The most distinctive residue of this site is a phenylalanine on one of the target's helices, which four binder side chains touched at once in the starting design. Around it lay a lysine, several histidines and a greasy patch of strand. The target was the damage-inducible protein DinB from Bacteroidota, and the binder was an 81-residue minibinder.

Target sequence: MSLKQGFLIELERETENTRRIVSRLKDEHLDWRPHVKSMTAGELAAHVVELHNWVHKALGQSVFDFKKHYTPFKPTNMNEISEVLEQGYAKNVEMINSLTDEDWSSMWTLCAGDHVIAEMPKVGAMRFIIQNHLIHHRGQLSLYLRLLDIPVPGIYGPSADDLSNG
Starting binder sequence: SFLDEAIAKLKSLDTLEDKLDHVIKALVTIPDDGKPLSWDEMNELIDEFIENSDLTEEEYDRNVGILRMVREWAYDFQNNQ

Predicted starting complex, target first:
């Protein structure tokens, strides 16, 4: 299985998992936070979705500069969050299809202006900067659903809510 | 402390771009003593940036968004390098 094929399978499955979690939130939840030091549910959901979209926004070039290439995603409602997830998925598929094996092994730089934050092959950026990062935050978002008393969808297995009559 | 010096420098700078560049540098720097800013210290520095920069809504969204992303990655790489 090629890297392209593996990443396309992962992208499809992880986007579906994100869709299932994000779809449980309503506009009334967006300003809620579990603690003063935590993101709100809206901020966290937006962050997960924007990290998905780094596949198409960040991997088409050798440098991602926060001062030049990053536009913060600041949605005001859940429809916006869901629309950006779905529109981004199509662009992410196109991006992965466009990258050759040589592209995946080529060096990629995360920076902010003149200040380099990290350098790694694009395959590492796809793994650690994008996918592992969003999945970690998505796990936090699952806990937010529980704390809000919203039924939690099963991700990598059933949740307690999948086993209930509700 | 490194944090106190970073805050003092921030307050002495005139332009938003200079303040942003300075805070980015402080967030990513591992000082000679090997003790970079903690997560709480990074947040304090970002709060000081907000308090000292008189940001419009658009400037807040862009600049604070950048700083929060830089904070996450700087913290991660400094603690996992």
């Amino acid at each position: 299985m090629s890297l392209k094929q593996g990443f396309l399978i992962e992208l499809e499955r992880e986007t579906e998992n994100t869709r299932r979690i994000v779809s449980r939130l309503k506009d009334e939840h967006l300003d809620w936070r579990p603690h003063v030091k935590s993101m709100t549910a809206g901020e966290l959901a937006a962050h997960v979705v924007e990290l998905h979209n780094w596949v198409h926004k960040a991997l088409g070039q050798s440098v991602f500069d926060f001062k030049k290439h990053y536009t913060p995603f600041k949605p005001t409602n859940m429809n916006e969050i869901s629309e950006v997830l779905e529109q981004g998925y199509a662009k992410n598929v196109e991006m992965i299809n466009s990258l050759t094996d040589e592209d995946w092994s080529s060096m990629w730089t995360l920076c902010a202006g003149d200040h380099v934050i990290a350098e790694m092959p694009k395959v590492g950026a796809m793994r650690f900067i994008i996918q592992n990062h969003l999945i970690h935050h998505r796990g936090q978002l699952s806990l937010y659903l529980r704390l809000l008393d919203i039924p939690v969808p099963g991700i990598y297995g059933p949740s307690a809510d999948d086993l209930s009559n509700g | 402390s490194f944090l106190d010096e970073a805050i003092a420098k921030l307050k002495s700078l005139d332009t938003l771009e200079d303040k942003l560049d300075h805070v980015i540098k402080a967030l990513v720097t591992i000082p000679d003593d090997g003790k970079p800013l903690s997560w709480d210290e990074m947040n304090e520095l970002i709060d000081e940036f907000i308090e000292n920069s008189d940001l419009t809504e658009e400037e807040y969204d862009r600049n604070v968004g950048i700083l929060r992303m830089v904070r996450e990655w700087a913290y991660d790489f400094q603690n996992n390098q």

The phenylalanine is target Phe66, and binder residues Ile66, Met69, Val70 and Trp73, all on the fourth helix, packed against it. On the second helix, binder Glu17 and Asp21 formed salt bridges with target Lys67, while Ile24 and Lys25 lay against target His115. Nothing here was measured: the structures were computed, and the effect of each change was inferred from how a structure prediction model scored the interface. Whether any of these designs really binds is unknown. Each variant below was compared with the parent, the best design so far.

## Variant 1: Lys25Thr, Met69Asn and Trp73Ala

In the parent, here the starting design, binder Lys25 packed on target His115. Met69 touched target His47, Trp54, Phe66 and Tyr70, and Trp73 covered Phe66, Leu110, Ile129 and His133. The triple mutant was predicted to bind the target far more avidly than the parent, and became the new parent. Thr25 kept to His115 and added a hydrogen bond, Asn69 touched only Phe66, and Ala73 met Ile117. Fewer contacts thus came with a better prediction. Relief of crowding by the smaller side chains is a possible reason, but the three effects could not be separated here.

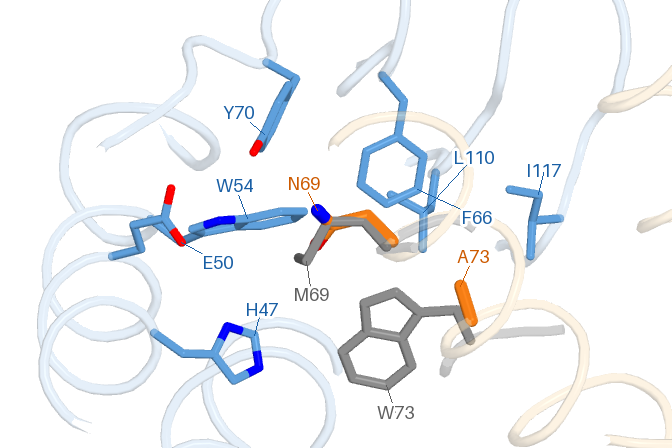
Met69Asn and Trp73Ala near target Phe66, His47 and Leu110, with old side chains in gray, new ones in orange and target residues in blue. These views use one predicted model apiece and draw its polar contacts as dashes; the text counts only contacts that most of the models share.

## Variant 2: Asp4Glu, Thr25Asp and Asn69Met

Asp4, on the binder's first helix, had no steady target contact. Thr25 hydrogen-bonded to and packed on target His115, and Asn69 lay on Phe66. Under these three changes, predicted affinity for the target went down, so the parent stayed. Glu4 still touched nothing steadily, and Asp25 kept both kinds of contact with His115. Met69 regained His47, Trp54 and Tyr70, but binder Ile66 lost Phe66 and Tyr70, and Asp61 lost Pro72. The bulkier methionine may have disturbed its neighbors, though three changes made together cannot be told apart.

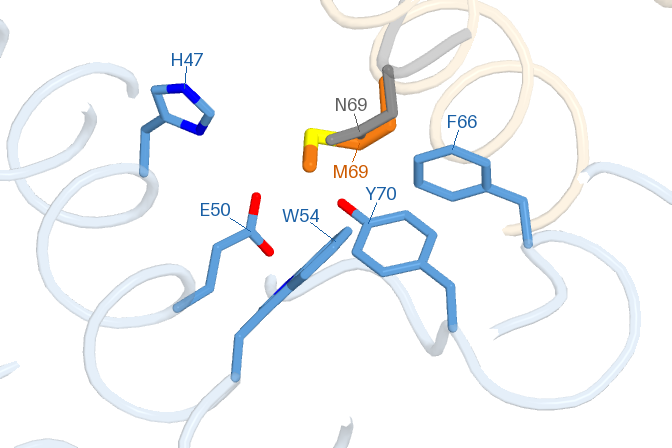
Asn69Met beside target His47, Trp54, Phe66 and Tyr70.

## Variant 3: Asn69Met

This change stood alone. Asn69, on the fourth helix, touched target Phe66 in the parent. After Asn69Met, the predicted affinity for the target was much lower, and the parent was kept. Met69 reached His47, Trp54, Phe66 and Tyr70, and binder Gln78 gained a hydrogen bond to the backbone of target Val116. Yet Ile66 let go of Phe66, and Asp61 let go of Pro72. The larger side chain probably won its own contacts at its neighbors' expense. Asparagine at this position therefore earned some of the credit for the first variant.

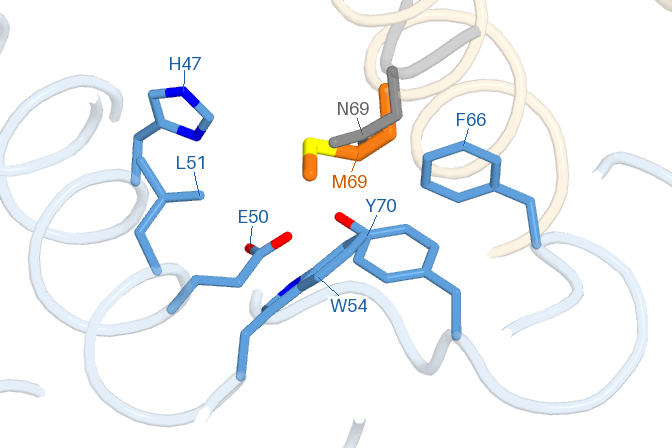
Asn69Met, drawn with target His47, Trp54, Phe66 and Tyr70.

## Variant 4: Glu17Lys

Glu17 sits on the second helix. In this parent it came only faintly near target Lys67, without the salt bridge seen in the starting design. Glu17Lys appeared inconsequential for predicted binding, and the parent was kept. The new lysine placed a like charge close to Lys67, which would ordinarily be unfavorable. Since the glutamate had been making so little contact, there was perhaps little to lose.

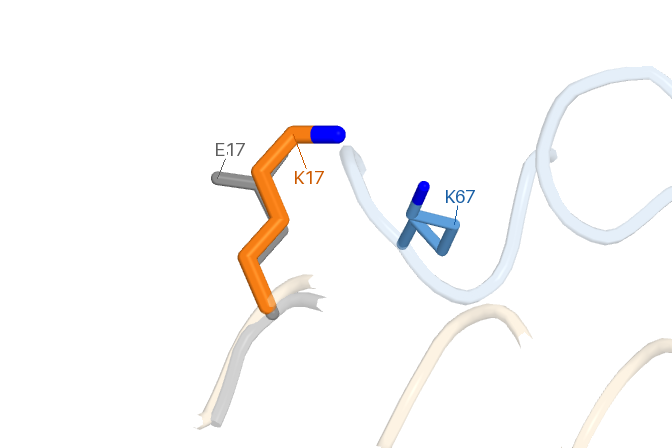
Glu17Lys facing target Lys67.

## Variant 5: Asp21Leu, Ile66Ser and Ala73Met

Asp21 held a salt bridge with target Lys67, Ile66 packed on Phe66 and Tyr70, and Ala73 touched Ile117. This triple mutant was predicted to bind the target far less avidly than the parent, which was retained. The model could not place the new side chains reliably, so there were no new contacts to interpret. The changes removed an acid facing a lysine and a greasy side chain facing two aromatic rings. Either loss could have hurt, but the blame cannot be assigned.

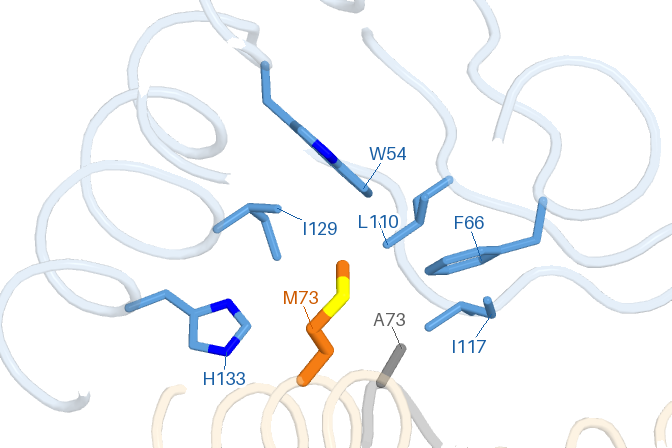
Ala73Met near target Phe66, Leu110, Ile117 and Ile129.

## Variant 6: Ile24Trp, Asp61Glu and Phe77Trp

Ile24, on the second helix, packed on target Lys67, Ala112 and His115. On the fourth helix, Asp61 met Pro72 and Lys74, and Phe77 covered Ala118, Met120 and Ile129. Under these changes, predicted affinity for the target went down sharply, and the parent stayed. Again no dependable placement emerged. Two of the three changes introduced the bulk of tryptophan into positions already in contact, so overcrowding is a reasonable guess, though not one the model's structure could confirm.

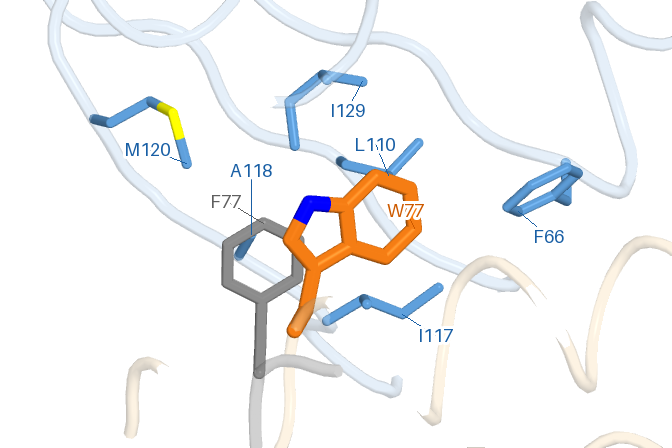
Phe77Trp against target Ala118, Met120 and Ile129.

## Variant 7: Arg62Lys

Arg62, on the fourth helix, hydrogen-bonded through its side chain to the backbone of target Lys67. After Arg62Lys, the predicted affinity for the target was about the same, and the parent was kept. The lysine gave up that hydrogen bond and came only loosely near Tyr70 and Pro72. Both side chains carry a positive charge, and that shared feature may have mattered more than the particular bond.

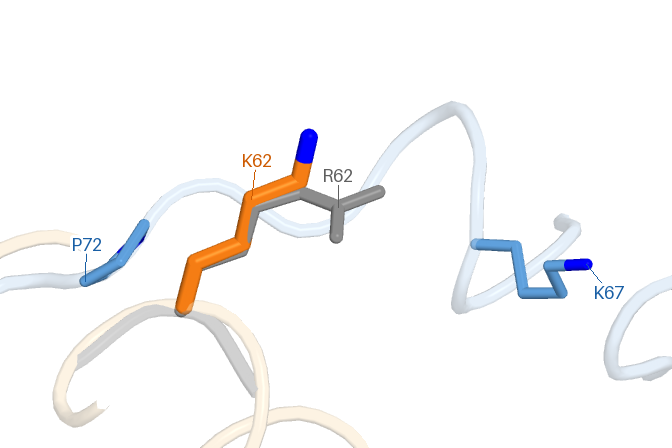
Arg62Lys near target Lys67 and Pro72.

## Variant 8: Leu20Gln, Gly65Met and Val70Leu

Leu20, on the second helix, made slight contact with target Lys67. Gly65, on the fourth, came just within reach of Tyr70, and Val70 packed on Phe66 and Ile117. Together these changes appeared strongly detrimental to predicted binding, so the parent was retained. The new side chains had no trustworthy position. Replacing glycine, which has no side chain beyond a hydrogen, with methionine adds much bulk near Tyr70. That may have contributed, but the other two changes could have as well.

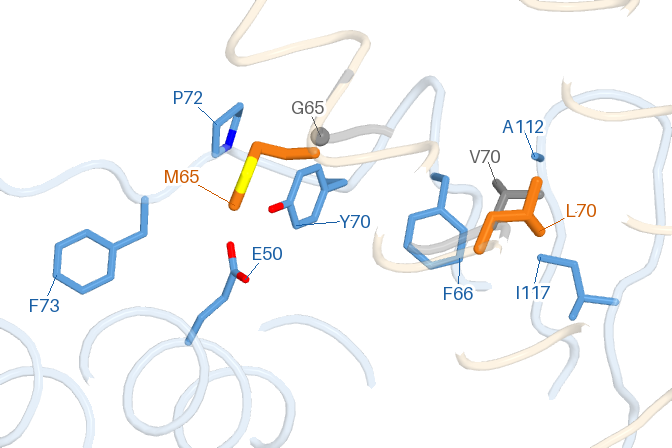
Val70Leu and Gly65Met near target Phe66, Tyr70, Pro72 and Ile117.

## Variant 9: Asn69Arg

Asn69 still packed on target Phe66 in the parent. The Asn69Arg mutant was predicted to bind the target less avidly than the parent, which stayed in place. On paper the arginine did much more: it hydrogen-bonded to His47, formed a salt bridge with Glu50, and packed on His47, Phe66 and Tyr70. Binder Asp61 also gained a salt bridge with target Lys74. Holding a long, flexible, charged side chain in place may have cost more than these contacts returned.

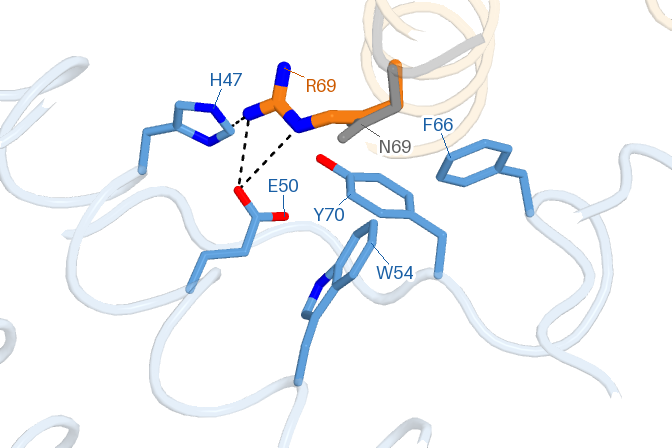
Asn69Arg reaching toward target His47, Glu50, Phe66 and Tyr70.

## Variant 10: Arg62Tyr

Arg62 was again bonded to the backbone of target Lys67. Under Arg62Tyr, predicted affinity for the target went down, and the parent was kept. The tyrosine kept a hydrogen bond to that backbone and also packed on Pro72, so lost contact does not explain the result. What it did lack was the positive charge that arginine and lysine share, which is a possible reason.

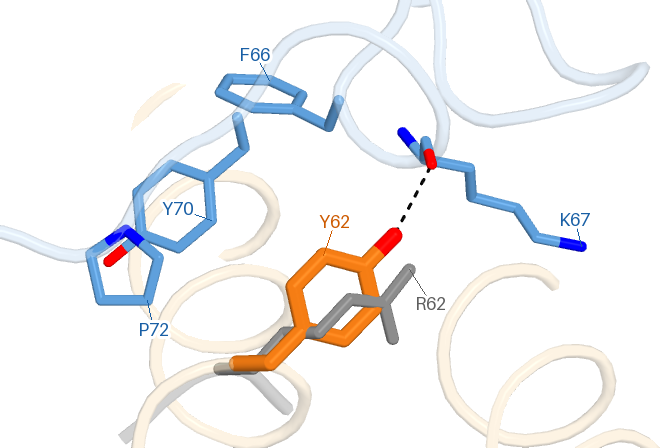
Arg62Tyr near target Lys67, Tyr70 and Pro72.

## Variant 11: Gly65Leu

Gly65 lay close to target Tyr70 with almost no contact. After Gly65Leu, the predicted affinity for the target was much lower, and the parent stayed. Leu65 packed on Tyr70 and Pro72, and Asn69 hydrogen-bonded to Tyr70. Asp61 exchanged Pro72 for a salt bridge with Lys74. Arg62 moved onto Pro72 and lost its bond to the Lys67 backbone, while Ile24 lost Ala112. The added bulk probably shifted the surrounding interface.

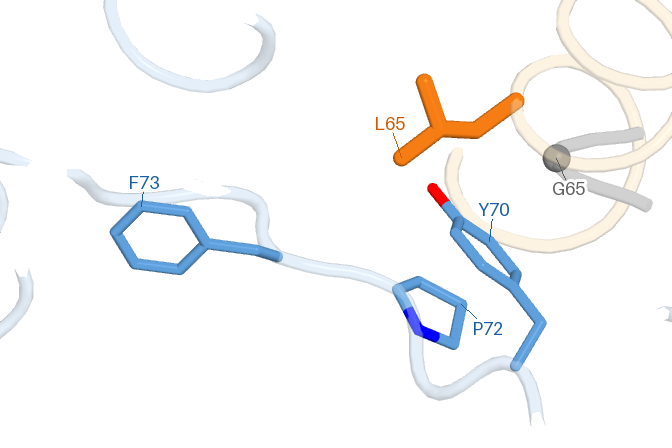
Gly65Leu against target Tyr70 and Pro72.

## Variant 12: Glu17Trp, Asp61Gln and Ala74Glu

Glu17 was only faintly near target Lys67, Asp61 packed on Pro72 and Lys74, and Ala74 made slight contact with Ile117. The combination appeared strongly detrimental to predicted binding, and the parent was retained. No reliable placement was available for the new residues. One plausible factor is Ala74Glu, which set a charge near greasy Ile117, but the three changes were not separated.

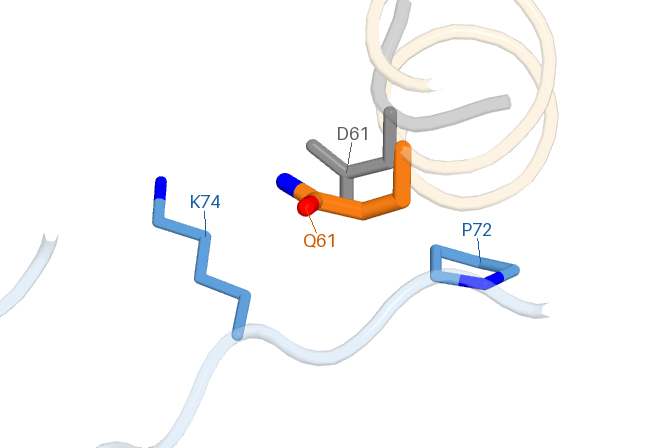
Asp61Gln near target Pro72 and Lys74.

## Variant 13: Asp21Glu

Asp21, on the second helix, formed a salt bridge with target Lys67. The Asp21Glu mutant was predicted to bind the target about as well as the parent, which was kept. Glu21 preserved the salt bridge and added a hydrogen bond to His115. Keeping the negative charge opposite Lys67 likely explains the even result; the extra bond brought no visible gain.

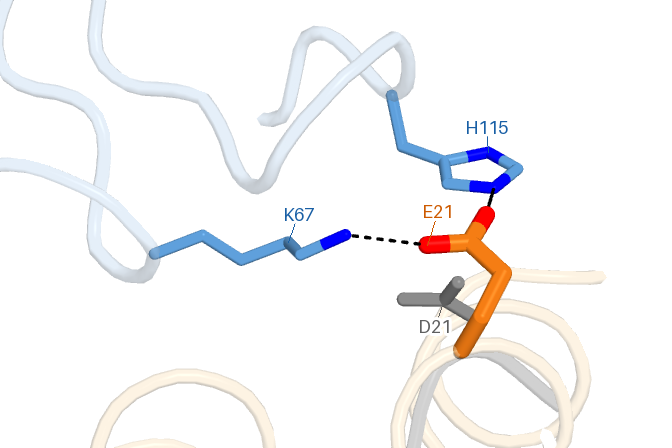
Asp21Glu with target Lys67 and His115.

## Variant 14: Ala73Tyr

Ala73, on the fourth helix, touched only target Ile117. Under Ala73Tyr, predicted affinity for the target went up, and this variant became the new parent. Tyr73 packed on Trp54, Phe66, Leu110, Ile129 and His133, and hydrogen-bonded to His133 and to the backbone of Ile129. Asn69 also gained contact with Trp54. An aromatic ring with a polar hydroxyl probably suited this mixed greasy and polar pocket.

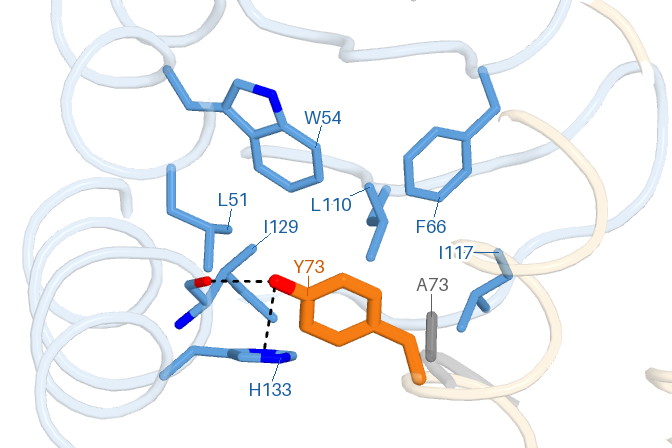
Ala73Tyr among target Trp54, Phe66, Leu110, Ile129 and His133.

## Variant 15: Asn69Met

With Tyr73 now in the parent, Asn69 packed on target Trp54 and Phe66. After Asn69Met, the predicted affinity for the target was lower, and the parent was kept. Met69 added His47 and Tyr70 to those contacts, but Asp61 lost Pro72 and Ile66 lost Tyr70. As before, the larger side chain seems to have displaced its neighbors.

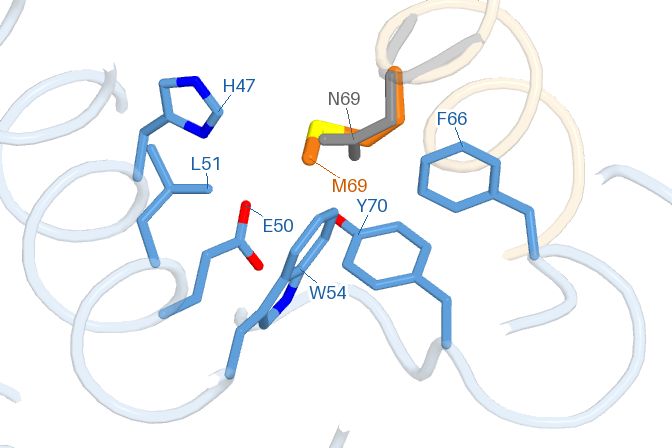
Asn69Met in the Tyr73 background, with target His47, Trp54, Phe66 and Tyr70.

## Variant 16: Glu17Met, Ile66Gly and Asn69Gln

In this parent Glu17 held a salt bridge with target Lys67, Ile66 packed on Phe66 and Tyr70, and Asn69 lay on Trp54 and Phe66. Together the changes appeared strongly detrimental to predicted binding, so the parent stayed. Met17 had no steady contact, and Gly66 scarcely reached Phe66 and Tyr70. Gln69 packed on His47 and Phe66 and hydrogen-bonded to Glu50, while Asp61 gained a salt bridge with Lys74. The loss of greasy surface at position 66 is a likely contributor, but not an isolated one.

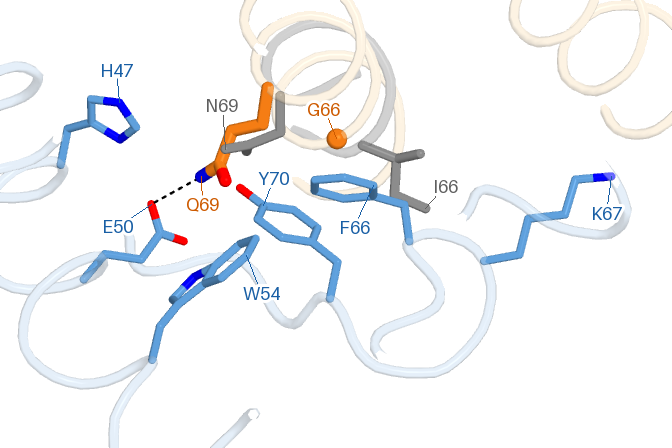
Asn69Gln and Ile66Gly near target His47, Glu50, Phe66 and Tyr70.

## The best design

The best design overall was the Ala73Tyr variant. It differed from the start by Lys25Thr, Met69Asn and Trp73Tyr, and was predicted to bind far better.

Final binder sequence: SFLDEAIAKLKSLDTLEDKLDHVITALVTIPDDGKPLSWDEMNELIDEFIENSDLTEEEYDRNVGILRNVREYAYDFQNNQ

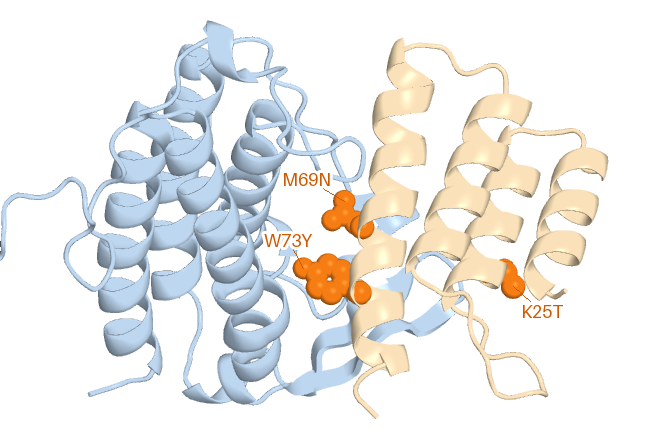
The whole final complex, with the target in pale blue, the binder in pale orange and the side chains that differ from the start as orange spheres.

## What this target wants from a binder

The predictions favored a fourth helix that covers target Phe66 without crowding it. At position 73, tyrosine did better than alanine, joining aromatic packing to hydrogen bonds. At 69, compact, polar asparagine outdid methionine in two backgrounds and also arginine, though both made more contacts; glutamine was tried only in company. Position 65 favored glycine: leucine alone was costly.

Opposite target Lys67, an acid at 21 served well, whether aspartate or glutamate. Glu17 looked less critical, since lysine was tolerated there before Tyr73 arrived. At 62, a positive charge looked safer than tyrosine.

Ile24, Ile66, Val70 and Phe77 supplied greasy contacts, and Asp61 lay by Pro72 and Lys74. Keeping them is the cautious choice, but they were changed only in combinations, so their separate worth remains open, as does that of Thr25. Above all, the predictions warned against adding bulk for the sake of more contacts.